# Mutating a minibinder against the protease Prp

The target is the ribosomal-processing cysteine protease Prp from Lapidilactobacillus.

Target sequence: MIQVVLHHEGDLTTPIDGYRIYGHANYAEKGQDIVCAAVSVLSVTITDELEAPIIESHSDNTLGVTQFKDCPENRVLINALEHGLRSIQRDYGGFIAVNDATGGW

Starting binder: MRELRRKIYSVMIEVLREDGLEKLAEVFEEADKKFDEGEIPDESIVELLRKLVAALEMVPEEVLRKIQEKLAEV

This is the structural model for those sequences.
């Protein structure tokens, strides 16, 4: 199951200021392969487009972005990522969990 | 991140072409080139990402599994 944490600067109504995506694909389950592929496409594409991101190094199946420039271009990119991830969760619930976090990481 | 994106897209393109899914491979190849050029307006990125996900939904499960297996090798 893929785990997504969308971090908010203040409370849950404030903009997303970071995210972590981790978890292992279960290749034996129907639907897991498409979720893994879609999340990979969304996350690497958006993360590569961000202006001035701070990207955590990871071991095995982890991507974390803890900071990026507060600018309109990044806001559009982050909104697209959130929308895409929540849409995948809506369509494939049980293969991906999207959770919101505040405060400390 | 650019190298990771290119690697993931390259694996997808390679596997799709090996299995005769040329049209689907071209979707990823075209997107990969656009991202390398950095010329995509912000609003069109939503549409492009939807197209990429829709293309993945057309890929047979066994082909998706090959993609994931190759990505895990690195």
């Amino acid at each position: 199951m893929i785990q997504v944490v969308l971090h908010h600067e203040g409370d849950l109504t404030t903009p997303i200021d970071g995210y972590r995506i981790y978890g292992h694909a279960n290749y034996a389950e129907k639907g897991q392969d498409i979720v893994c592929a879609a999340v990979s496409v969304l996350s690497v594409t958006i993360t590569d487009e961000l202006e001035a991101p701070i990207i955590e190094s990871h071991s095995d199946n982890t991507l974390g972005v803890t900071q990026f420039k507060d600018c309109p271009e990044n806001r559009v990119l982050i909104n697209a990522l959130e929308h895409g991830l929540r849409s995948i969760q809506r369509d494939y619930g049980g293969f991906i969990a999207v959770n919101d976090a505040t405060g400390g990481w | 991140m650019r190298e990771l994106r290119r690697k993931i897209y390259s694996v997808m393109i390679e596997v799709l072409r090996e299995d005769g899914l040329e049209k689907l491979a071209e979707v990823f190849e075209e997107a990969d080139k656009k991202f390398d050029e950095g010329e995509i307006p912000d609003e069109s990125i939503v549409e492009l990402l939807r197209k990429l996900v829709a293309a993945l939904e057309m890929v047979p499960e066994e082909v998706l599994r090959k993609i994931q297996e190759k990505l895990a090798e690195v």

Every structure and binding effect described here is a computational prediction, not a measurement.

## Step 1: V53->H

Binder V53, in helix 3, rests against target A38. The V53->H variant's predicted affinity sinks far below that of the running best, the starting design. No reliable binding pose emerges. A polar ring probably suits this nonpolar spot poorly.

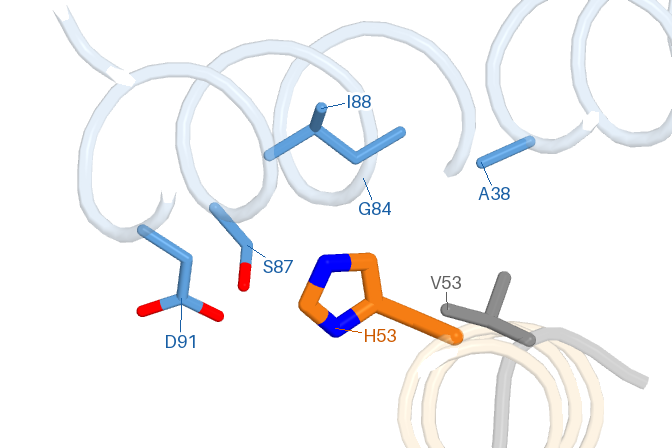
V53->H near target A38, G84 and I88, with the old side chain gray, the new one orange and target residues blue. Here and below, any dashes link polar atoms that lie close in one sampled model; only those that persist from model to model count as bonds in the text.

## Step 2: R65->L

Binder R65, in helix 4, forms a salt bridge with target D33 and a hydrogen bond to the backbone of target Y27. The expected effect of R65->L on affinity is about nil, so arginine stays. Leucine lies against D33, and binder E61 reaches target K30. The lost polar bonds may be worth little, as is common near water.

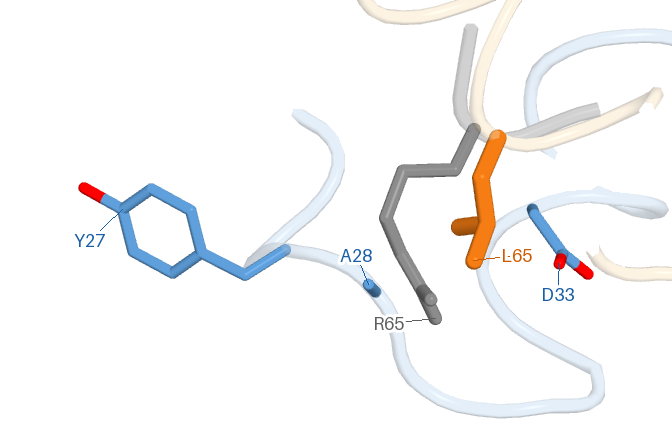
R65->L beside target Y27, A28 and D33.

## Step 3: M12->F

Binder M12, in helix 1, touches target V41. Swap in M12->F and the binder is predicted to bind much like the running best, which is retained. Phenylalanine touches target A37 as well as V41, and binder E61 again meets target K30. Either hydrophobic side chain seems adequate here.

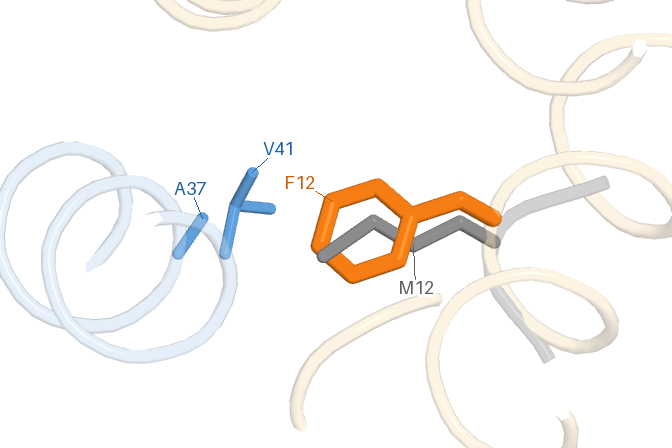
M12->F with target A37 and V41.

## Step 4: L52->Y + E57->R

In binder helix 3, L52 sits on target V41, while E57 touches target I34 and hydrogen-bonds to target Y92. Predicted affinity following L52->Y + E57->R turns out far lower, and the model cannot place the variant with confidence. Tyrosine may crowd V41, or the charge reversal may disturb the Y92 contact; the pairing leaves this open.

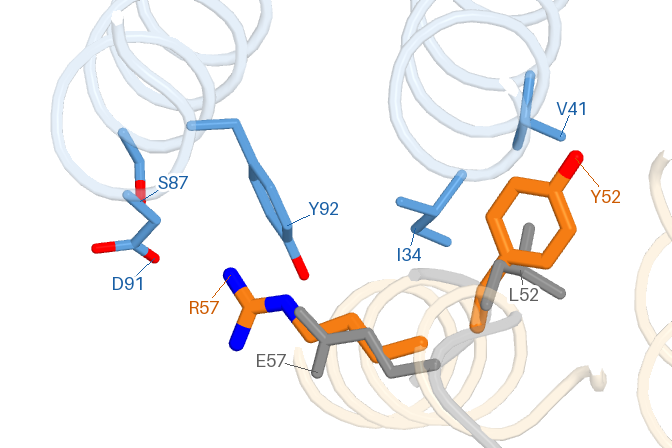
L52->Y + E57->R laid onto the earlier design's pose, near target I34, V41 and Y92.

## Step 5: E30->K + D42->E

Binder E30, in helix 2, has no lasting contact with the target, and D42, in helix 3, touches target V76. If E30->K + D42->E is engineered into this binder, the target is expected to find it a much looser partner. The pose becomes uncertain, and the old contacts do not explain so large a loss.

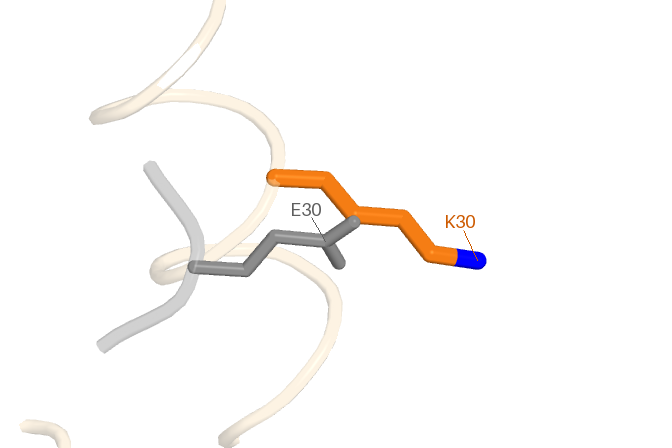
E30->K, with no target residue close enough to be drawn.

## Step 6: L52->E

Binder L52, which leans on target V41, now changes alone. The L52->E variant's computed affinity falls far below the running best, with no dependable pose. A carboxylate pressed against valine would give up water without gaining a partner, so this position likely needs a hydrophobic side chain.

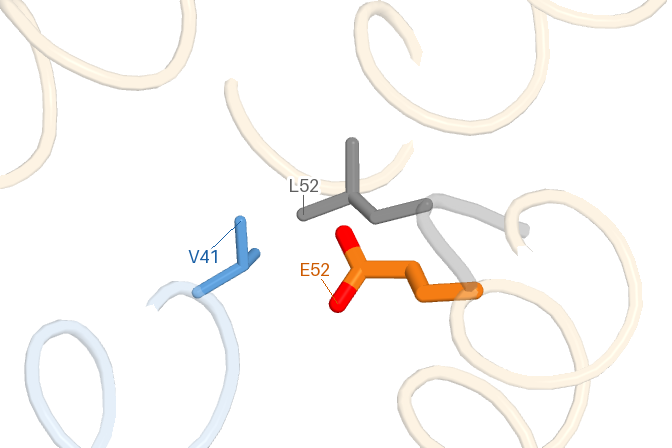
L52->E next to target V41.

## Step 7: Y9->E + Q68->L

Binder Y9, in helix 1, hydrogen-bonds to target T45, and Q68, in helix 4, lies against target Y27 and C36. The predicted effect of Y9->E + Q68->L is severely detrimental. The complex has no trustworthy arrangement. Losing tyrosine's reach or glutamine's polar tip could be responsible.

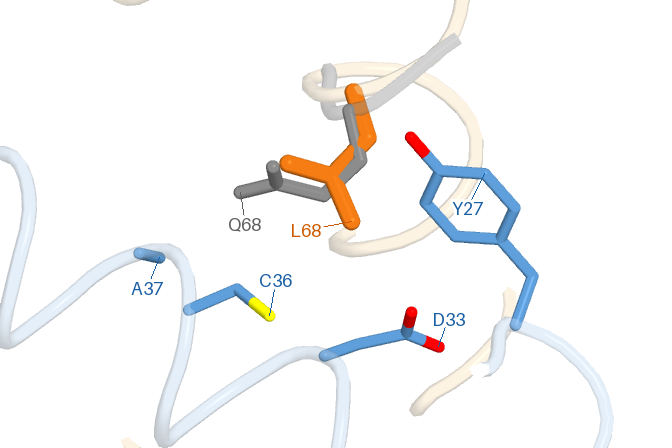
Q68->L laid onto the earlier design's pose, among target Y27, D33, C36 and A37.

## Step 8: R2->E + F35->W

Binder R2, in helix 1, uses its backbone to hydrogen-bond to target D48, while F35, in helix 2, covers target T45 and E49. Swap in R2->E + F35->W and the modelled result is a far weaker binder without a settled pose. Glutamate may repel the target's acidic D48 and E49, or tryptophan may be too large.

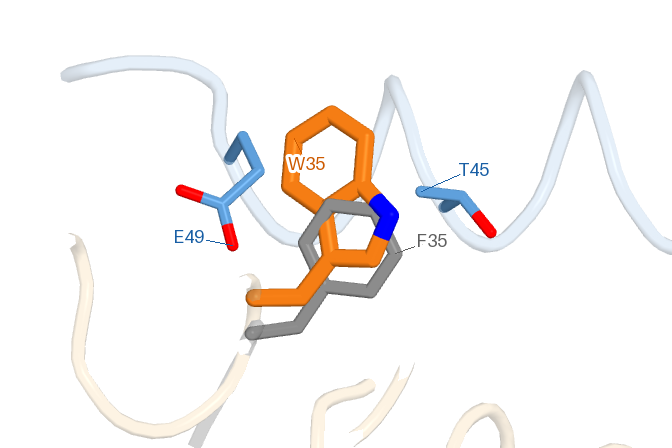
F35->W beside target T45 and E49.

## Step 9: V53->F + E57->F

Binder V53 touches target A38, and E57 meets target I34 and Y92. Computed affinity following V53->F + E57->F comes out lower. F53 reaches target A38, L42 and I88, and F57 lies on I34 and Y92 without the hydrogen bond. Binder L4 and E61 gain target S59 and K30, but binder L49 and L52 lose target T45 and V41. The rings may wedge helix 3 away from its central contacts.

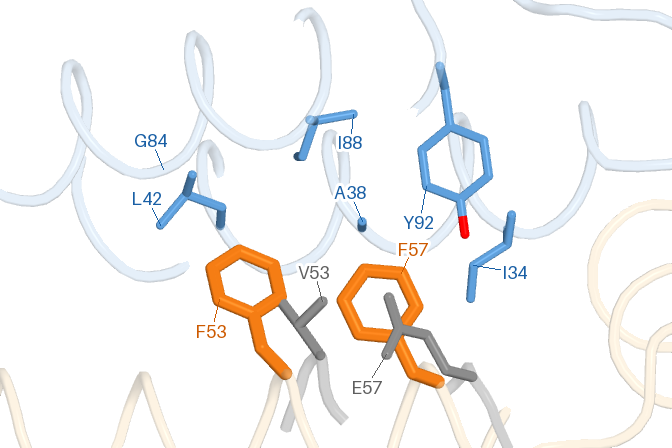
V53->F + E57->F among target I34, A38, L42, I88 and Y92.

## Step 10: F35->Y + E61->Q

Binder F35 rests on target T45 and E49, and E61, in helix 4, sits against the like-charged target D33. With F35->Y + E61->Q built in, the target is predicted to find the binder a far looser partner. No convincing pose results. Removing a repulsion would ordinarily help, so the added hydroxyl is a suspect, though neither mutation is tested alone.

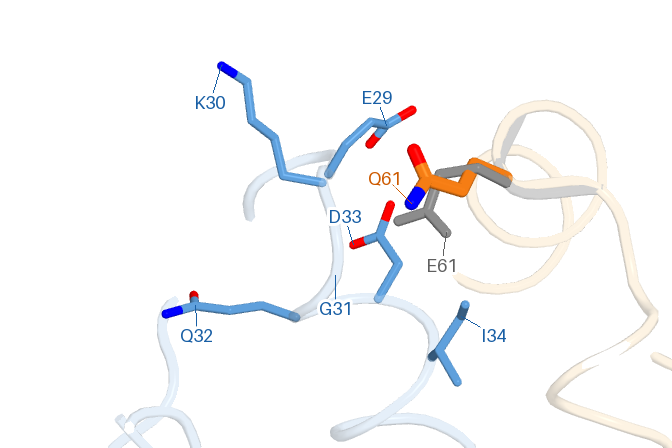
E61->Q near target K30, D33 and I34.

## Step 11: Q68->N

Binder Q68 touches target Y27 and C36 without a hydrogen bond. The Q68->N variant's predicted affinity rises above the running best, and the mutation is carried forward. Asparagine hydrogen-bonds to both the backbone and the side chain of target D33. Elsewhere, binder F28 gains target V41, while binder I45 loses target L77. The shorter side chain probably holds its amide at a better distance for bonding.

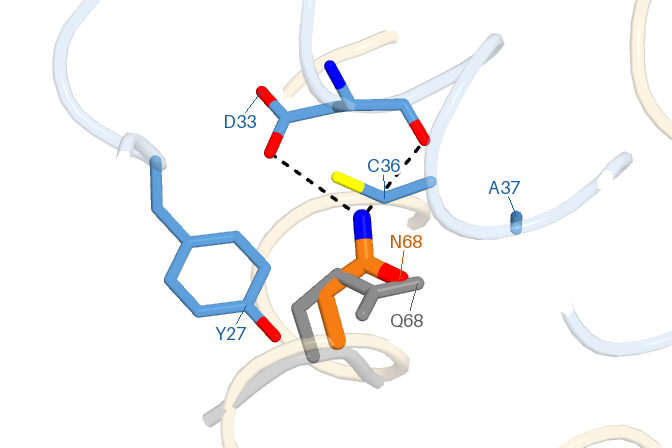
Q68->N with target Y27, D33, C36 and A37.

## Step 12: D42->S + V53->L

In the running best, binder D42 has no persistent target contact, and V53 touches target A38 and L42. The expected effect of D42->S + V53->L is beneficial, and both mutations join N68 in the running best.

S42 hydrogen-bonds to the backbone of target E73 and nestles against E73, V76 and L77, while L53 covers target A38 and V41. Binder I45 picks up target E49 and L77, and binder L49 adds target V41, although binder E57 loses its bond to target Y92. A small, neutral serine may approach the acidic E73 more easily, and leucine may fill space without a rigid ring. The credit cannot be divided.

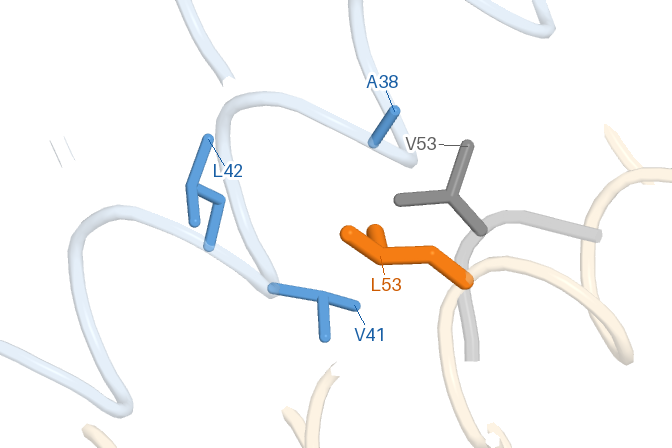
V53->L beside target A38, V41 and L42.

## Step 13: S42->Y + I45->K

Binder S42 bonds to the backbone of target E73, and I45, also in helix 3, touches target E49 and L77. Swap in S42->Y + I45->K and the binder ends up much weaker in the prediction. Y42 still touches E73 and L77 but loses the hydrogen bond and target V76. K45 forms a salt bridge with E49 but leaves L77. The new charge pair apparently cannot repay the lost close fit.

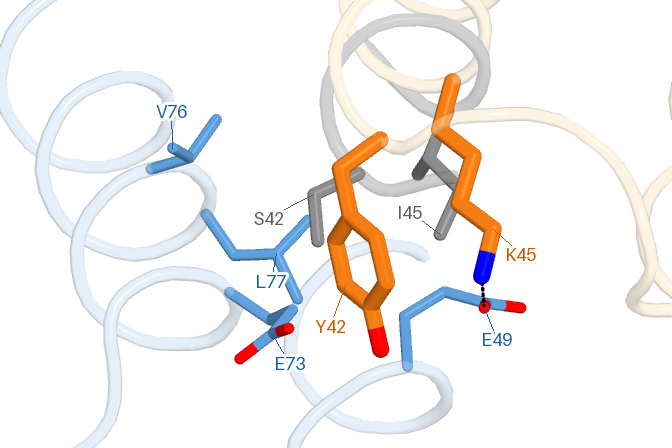
S42->Y + I45->K with target E49, E73, V76 and L77.

## Step 14: I8->V

Binder I8, in helix 1, lies on target V44. Modelled affinity following I8->V is essentially unchanged, so isoleucine remains. Valine keeps the V44 contact, and binder E61 brushes target D33. Isoleucine's extra carbon seems to contribute little.

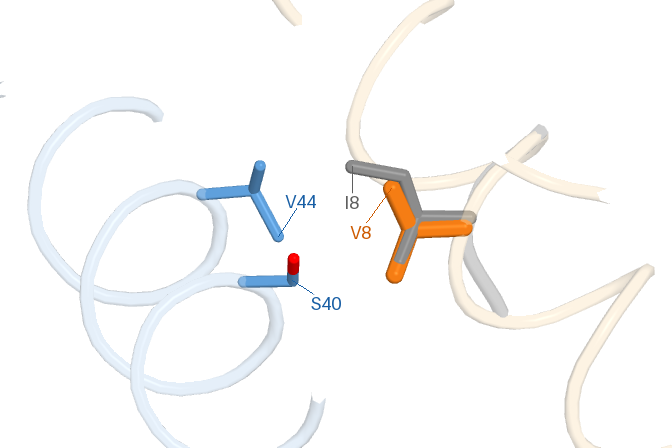
I8->V near target S40 and V44.

## Step 15: L4->R + N68->R

Binder L4, in helix 1, touches target V44, and N68 now hydrogen-bonds to the backbone of target D33 and A37. If L4->R + N68->R is introduced, the target is expected to find the binder a roughly unchanged partner, and the pair is not kept.

R4 still touches V44. R68 trades the backbone bonds for a salt bridge with D33 and contacts with target A25, Q32 and C36. Binder I8 and M12 gain target S40 and A37, while binder R2 loses its packing against target D48 and its salt bridge with target E49. Gains and losses may simply cancel.

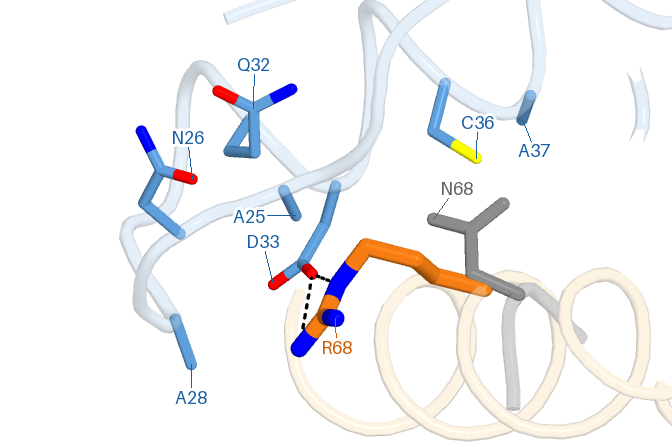
N68->R among target A25, Q32, D33, C36 and A37.

## Step 16: F28->Q + L56->Q

Binder F28, in helix 2, touches target V41, and L56, in helix 3, spans target A37, A38 and V41. The F28->Q + L56->Q variant's predicted affinity drops far below the running best, and its placement is unreliable. Both mutations put polar amides against a nonpolar patch, which probably costs packing and may also loosen the binder's own core.

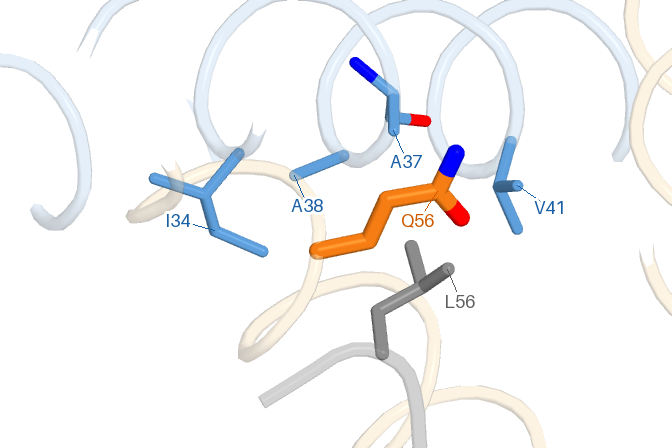
L56->Q laid onto the earlier design's pose, by target I34, A37, A38 and V41.

## Step 17: F35->Y + L53->F

Binder F35 touches target T45 and E49, and L53 touches target A38 and V41. The computed effect of F35->Y + L53->F is detrimental. Y35 keeps only T45, and F53 holds A38 but exchanges V41 for target L42. Binder M12 gains target A37, while binder L49 leaves V41 and binder R2 loses its D48 packing and E49 salt bridge. As in step 9, a ring at 53 may disturb the packing around V41, though Y35 could share the blame.

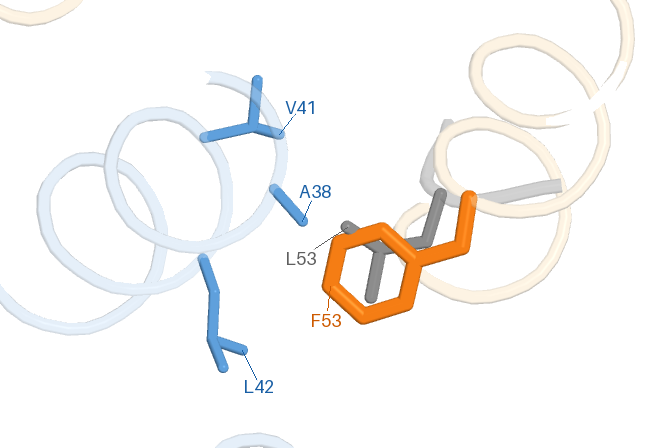
L53->F beside target A38, V41 and L42.

## What this target wants from a binder

The best design overall comes from step 12. It carries D42->S + V53->L + Q68->N and is predicted to bind far better than the start, with a confidently modelled interface.

Final binder: MRELRRKIYSVMIEVLREDGLEKLAEVFEEADKKFDEGEIPSESIVELLRKLLAALEMVPEEVLRKINEKLAEV

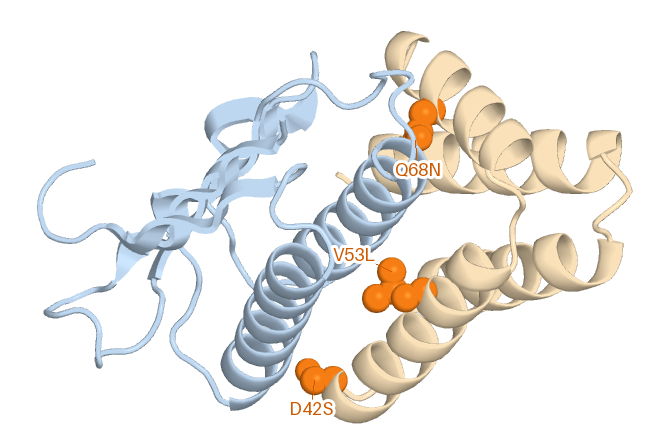
The final complex, with the target pale blue, the binder pale orange and the side chains that differ from the start as orange spheres.

The predictions favor hydrophobic cover over the target helix that runs through A37, A38, V41, L42, V44 and T45. Binder L49, L52, L53 and L56 supply much of it, supported by M12, F28 and F35. Leucine suits position 53, where every variant with a ring fares worse. Around this center there is some latitude: valine serves at 8 and phenylalanine at 12.

At the edges, the predictions favor short polar side chains that reach the target's backbone: binder S42 at target E73, and binder N68 at target D33 and A37. Binder R2 and R5 pair with target D48, and binder Y9 bonds to target T45, although their individual worth is untested. Salt bridges are no guarantee, since the one from binder R65 appears dispensable and neither variant that adds one at 45 or 68 improves predicted binding.

The clearest things to avoid are a charge at binder position 52 and histidine at 53. On the weaker evidence of paired mutations, the predictions also disfavor glutamine at 28 and 56, larger rings at 35, and longer side chains at 42.